# Side-chain changes in a minibinder against NosJ

The target was NosJ from Actinomycetes.

Target sequence: MTSQRTTPRTPDGVPDLQEELAGLLQEDDPRRRLDSLETVVVLSYFARQAPGRTLPELPDAPRTIEGWVTWADQRSSAS

Starting minibinder: SMTREEIARAALRILALQREARRTGDPALREEVRRAKRELDRAMREFEREEASERELLSFLVDYYLKNGPEN

Folding the sequences together gives this model.
């Protein structure tokens, strides 16, 4: 059974970054601590999408999917 | 001790093995991935100790992955 078949969406239809990162890393637990390879994959994901954007300074990168979602929300919620 | 290029190549191999293990559900591949990650983590810590910079290794790995990794 897939856990993603009917995932609730936000009321505004905004893409769910947590779900995207979960799929990218094949990891359903947003609190599990990511290893260094998984961190490289996430960093590369953000760099590929927005190469001119500032990324977190290494090694201070977030250590969980939840942490990465919070990090990204803080950068976009400046509006 | 491994060079940063050898570490990066091993990292890409492990990520490819992990994708295959997920795709097939093969417990032997899953065990191989776990063992290889442990060995690579040891090599990365040794490299960082000799070069005194975890930041430089991770930055190199990100750049290497962008150039040589699978598309998402």
């Amino acid at each position: 059974m897939t856990s993603q078949r009917t995932t609730p969406r936000t009321p505004d239809g905004v893409p769910d970054l947590q779900e995207e990162l979960a799929g990218l890393l094949q990891e359903d637990d947003p609190r599990r601590r990511l290893d260094s390879l998984e961190t490289v994959v996430v960093l590369s994901y953000f760099a590929r999408q927005a190469p001119g954007r500032t990324l977190p300074e290494l090694p201070d990168a977030p250590r969980t999917i939840e942490g990465w979602v919070t990090w990204a929300d803080q950068r976009s919620s400046a509006s | 001790s491994m060079t940063r290029e050898e570490i990066a190549r091993a990292a890409l191999r492990i990520l490819a093995l992990q994708r295959e293990a997920r795709r097939t559900g093969d417990p032997a591949l899953r065990e191989e991935v776990r063992r290889a990650k442990r060995e690579l983590d040891r090599a990365m810590r040794e490299f960082e100790r000799e070069e005194a910079s975890e930041r430089e290794l991770l930055s190199f790995l990100v750049d290497y992955y962008l150039k040589n990794g699978p598309e998402n």

All structures and effects on binding described here were computed, not measured.

## Helices 1 and 2 of the binder

R22T was predicted to be neutral, and the starting design remained the running best. In helix 1, arginine had rested against target Q26 and hydrogen-bonded to its backbone. Threonine kept only the packing, suggesting that the bond contributed little.

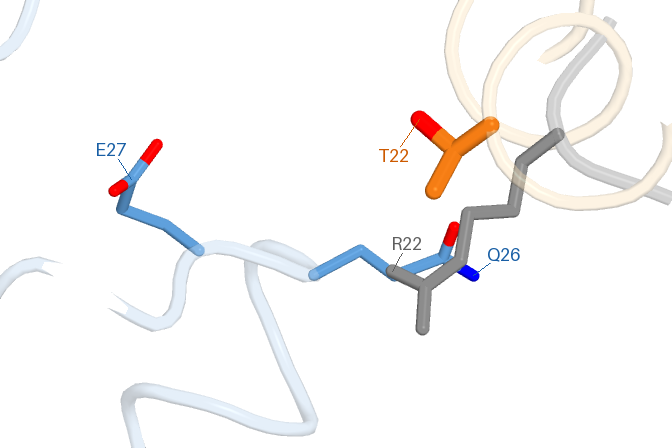
R22T beside target Q26 and E27, with the old side chain gray, the new one orange and target residues blue. Each close-up shows one of several predicted models, with close polar atoms joined by dashes; the description keeps to bonds found in a majority of the models.

L40V, in helix 2, was also predicted to be neutral and was not kept. Leucine had packed against target L37, which the shorter valine only grazed, so this hydrophobic contact seemed to tolerate loosening.

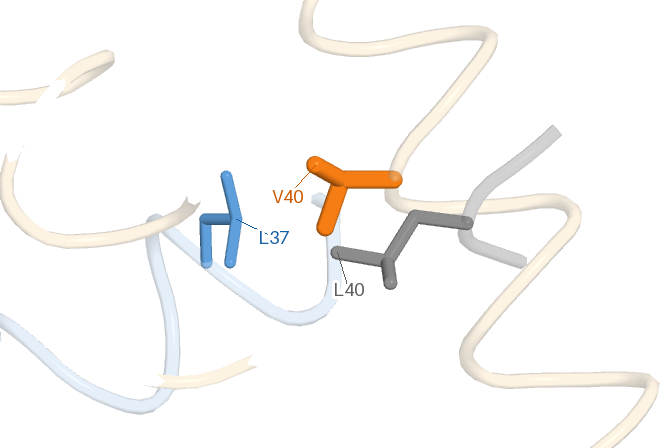
L40V beside target L37.

R22S was expected neither to help nor to hurt, and was set aside. Serine gave up the hydrogen bond and most of the packing with target Q26, again implying little dependence on either.

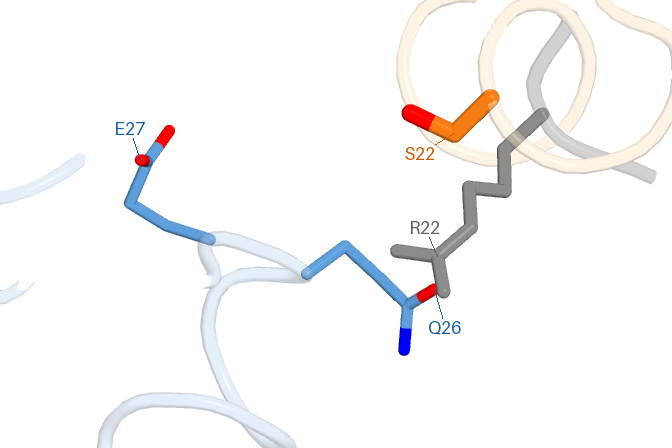
R22S with target Q26 and E27.

D41E was predicted to be beneficial and became the running best. Neither acid made a lasting target contact from this helix 2 position, but binder R22 gained a salt bridge to target E38. The benefit may have been indirect, perhaps because glutamate suits a helix better than aspartate.

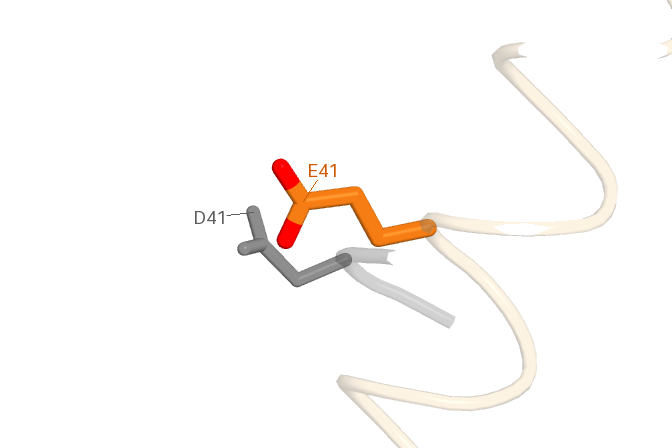
D41E, with no target residue near enough to be drawn.

I14M+R22Y was predicted to be strongly deleterious and was discarded. Isoleucine had packed against target L37, while arginine by now paired with target E27 and E38. The variant could not be placed on the target reliably, leaving it unclear whether the altered packing or the lost charge was responsible.

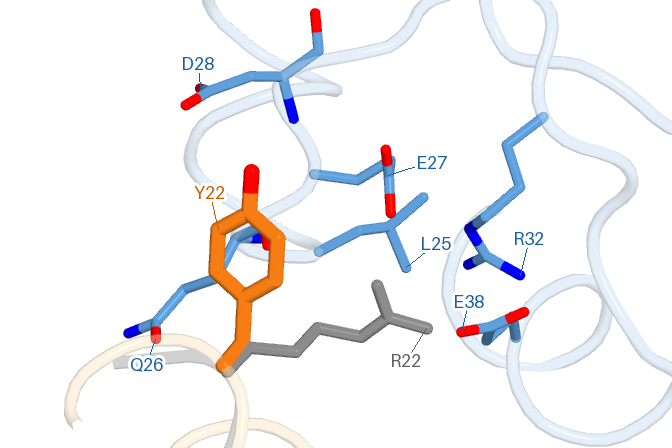
R22Y, with the variant laid onto the earlier design's pose, near target L25, Q26, E27, D28, R32 and E38.

L15S was expected to hurt greatly and was dropped. Leucine had reached from helix 1 to target L37 and V41, and with serine no dependable binding arrangement emerged. A small polar side chain probably could not cover this hydrophobic patch.

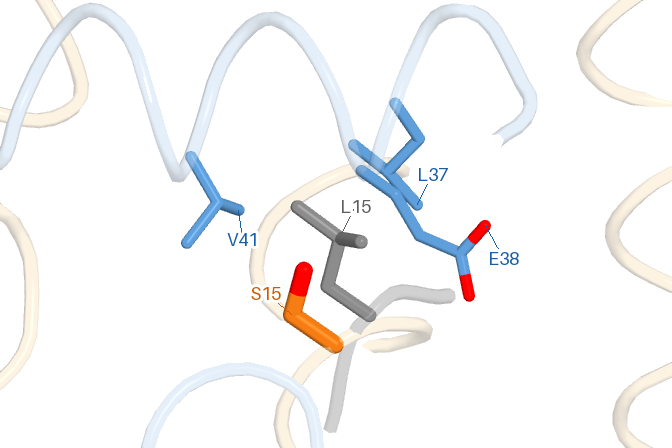
L15S beside target L37, E38 and V41.

L15I+R19K+V62H was predicted to be strongly deleterious and was not retained. Binder L15 had contacted target L37 and V41, R19 had skimmed target Q26, and V62 in helix 3 had lain against target V40, L43 and S44. The variant's placement was uncertain. Either a β-branched residue at 15 or a larger, polar one at 62 could have disturbed the packing, but no change was isolated.

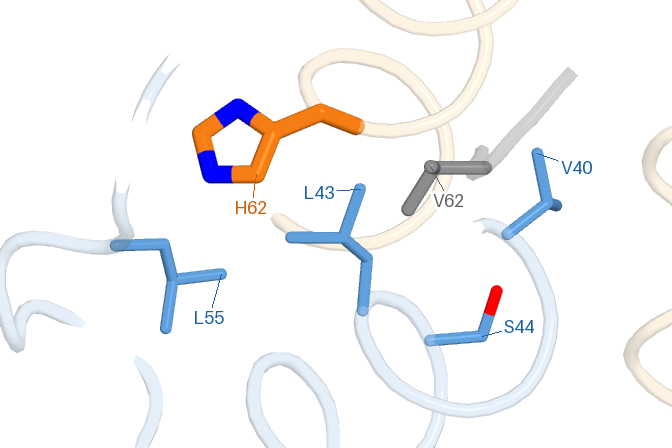
V62H with target V40, L43, S44 and L55.

## Helix 3 and the target surface from S36 to L58

L66I was expected to help, and this variant became the running best. Leucine had packed against target S44 and R48. Isoleucine stayed against S44 and hydrogen-bonded to R48 through its backbone, as did binder P70. The new shape may have let the end of helix 3 and the following loop present their backbone to the arginine.

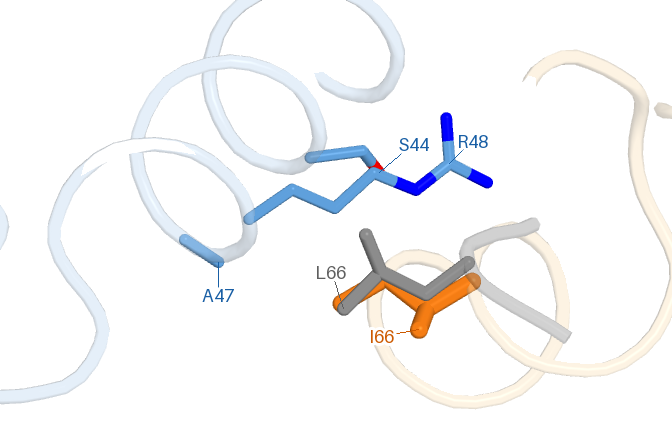
L66I near target S44, A47 and R48.

A43Y+R55Q was predicted to be beneficial, and both changes were carried forward. Position 43, in helix 2, made no persistent target contact before or after. At 55, glutamine still packed against target E57 but exchanged arginine's salt bridge with it for a hydrogen bond to the backbone of target L58. Binder R22 also lost its bridge to target E38. Neither ion pair appeared essential, although the gain could not be assigned to one change.

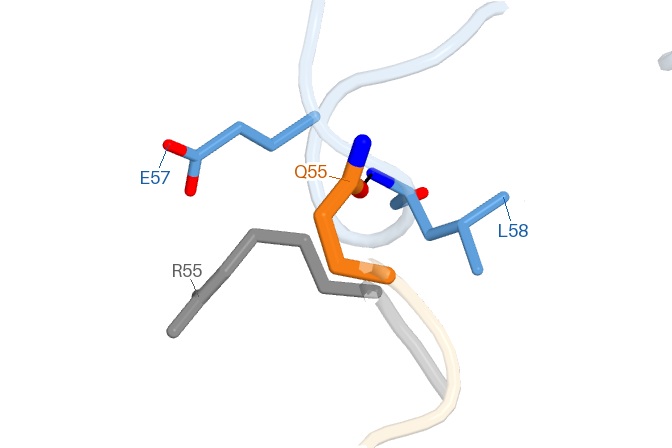
R55Q beside target E57 and L58.

R30L+E54K+L58Y was likewise expected to help and became the running best. Position 30 stayed out of steady contact, and lysine at 54 lay against target L58 as glutamate had. Tyrosine at binder position 58 kept leucine's packing with target V40 and L58, lost that with L43, and hydrogen-bonded to target S36. Binder E41 also reached S36 and Q55 shifted from target E57 to L58, while binder V62 and Y65 left target V40. A ring tipped with a hydroxyl plausibly suited this mixed hydrophobic and polar surface, but tyrosine was not tested alone.

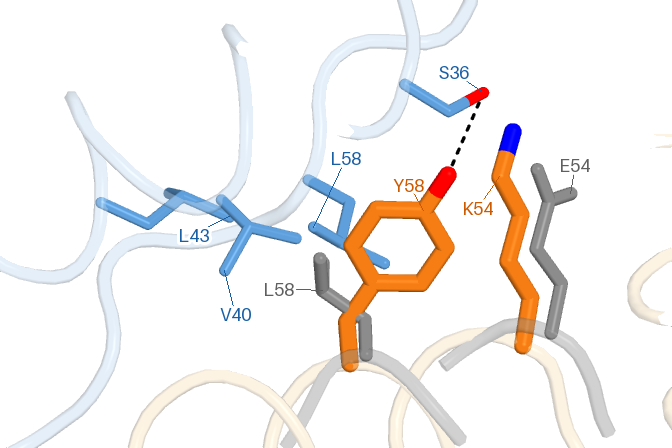
L58Y and E54K with target S36, V40, L43 and L58.

I14L+S59W was expected to hurt greatly and was rejected. Leucine preserved the contact with target L37, and tryptophan packed against target L43 and L55, where serine had only brushed L55. However, binder A11 left target L37, V62 left target L55, and K37 lost its salt bridge to target E38. The bulky indole may have shifted the binder, though a contribution from I14L could not be excluded.

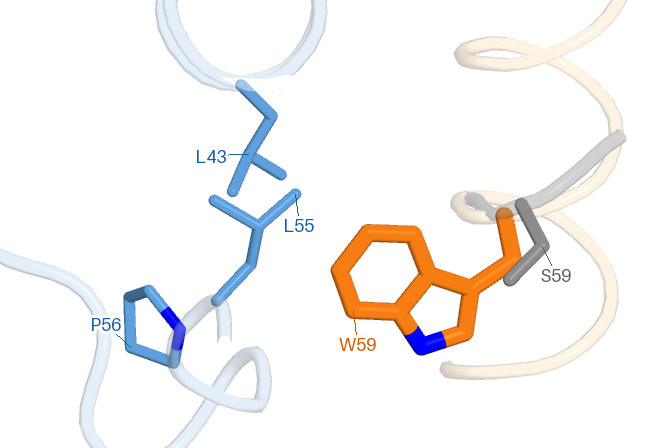
S59W near target L43, L55 and P56.

## The binder's C-terminal loop and the interface margins

R19L+P70W was predicted to be strongly deleterious and was not kept. Leucine settled against target L25 and Q26, where arginine had made only glancing contact with Q26. Tryptophan spread over target L24, S44, Y45 and R48, but lacked proline's backbone hydrogen bond to R48. Losing that bond or proline's rigidity may have outweighed the added packing, although the changes were not separated.

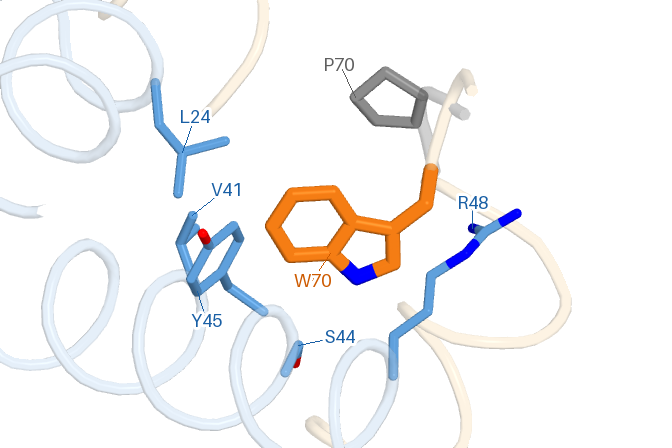
R19L+P70W at position 70, with target L24, V41, S44, Y45 and R48.

S59A was predicted to be neutral, leaving the running best unchanged. Alanine, like serine, only brushed target L55, and binder I66 gained contact with target R53. The serine hydroxyl appeared dispensable.

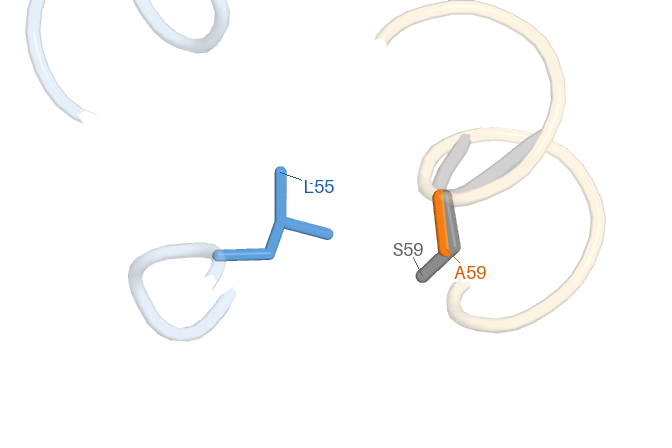
S59A beside target L55.

R19T+E41R+Q55A was expected to hurt substantially and was discarded. Threonine remained at the fringe of target Q26. Arginine at 41 lost glutamate's packing and hydrogen bond with target S36, and formed no lasting pair with target D35 despite the now complementary charge. Alanine at 55 no longer reached target L58. These losses offered a plausible joint explanation.

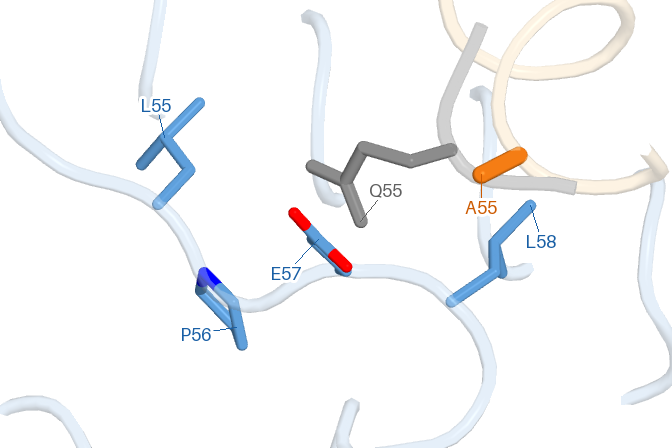
Q55A near target L55, P56, E57 and L58.

R22F+K37M+E71L was predicted to be strongly deleterious and was dropped. Phenylalanine still packed against target Q26 but lost the salt bridge to E27. Methionine traded lysine's bridges to target D35 and E38 for contact with target L37, which binder A11 and L40 no longer touched. Leucine at 71 retained the backbone hydrogen bond to target R48. Removing both positive charges from an acidic region was a likely, though unisolated, cause.

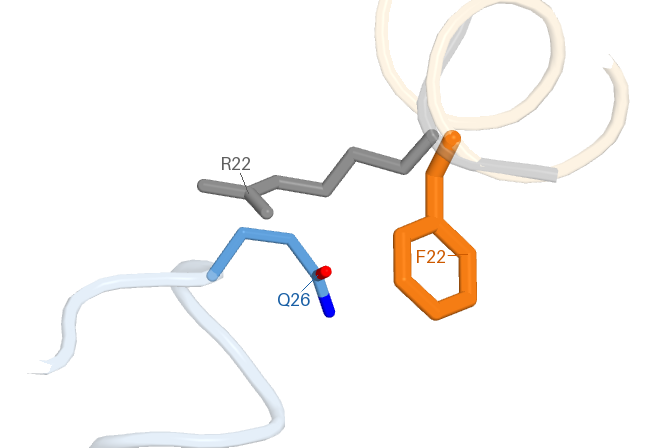
R22F beside target Q26, with the old binder laid onto the new pose.

N72Q was predicted to be deleterious and was not adopted. The terminal asparagine had lightly touched target L24 and R48, and glutamine only R48. Farther away, binder E41 lost its contacts with target S36, and Q55 moved from target L58 to E57. How so small a change produced these shifts was not evident.

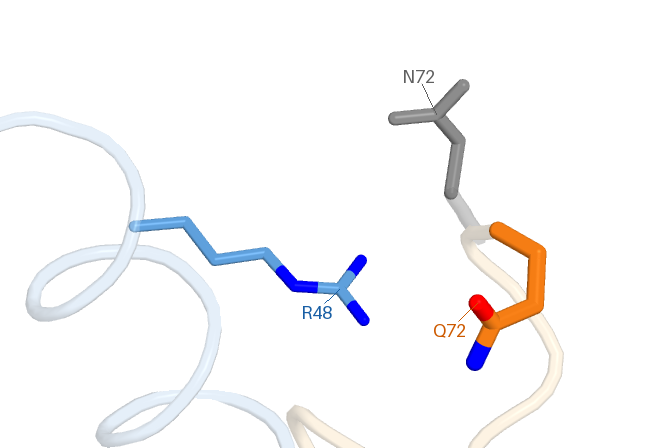
N72Q beside target R48, with the old binder laid onto the new pose.

## The interface as a whole

The best design combined R30L+D41E+A43Y+E54K+R55Q+L58Y+L66I. It was predicted to bind far better than the start, with a confidently modelled interface.

Final minibinder: SMTREEIARAALRILALQREARRTGDPALLEEVRRAKRELERYMREFEREEASKQELYSFLVDYYIKNGPEN

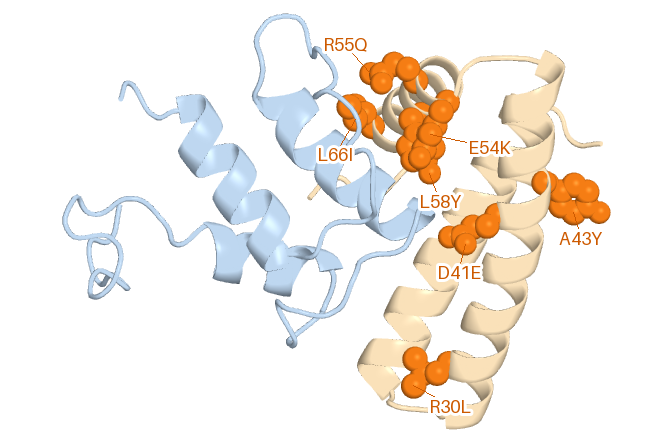
The final complex, with the target pale blue, the binder pale orange and side chains that differ from the start as orange spheres.

The predictions favored hydrophobic coverage of the target helix carrying L37, V40, V41, L43 and S44. Binder A11, I14, L15 and L40 surrounded target L37, while L61, V62 and Y65 continued along the helix. Leucine at 15 had the clearest support, whereas position 40 tolerated valine. Isoleucine was preferred to leucine at 66, with the backbone of binder P70 and E71 bonding to target R48.

Around this core, the favored side chains were glutamate at 41 and tyrosine at 58 facing target S36, and lysine at 54 and glutamine at 55 against target L58. Support for the last three came only from combined changes. Binder K37 and R22 complemented target D35, E38 and E27, although small polar residues at 22 were neutral in the starting design.

The predictions disfavored serine at 15 and glutamine at 72. Within combined variants, they also disfavored tryptophan at 59 or 70, histidine at 62, arginine at 41, and hydrophobic replacements for the basic residues at 22 and 37. Extra packing from a bulkier side chain did not by itself ensure better predicted binding.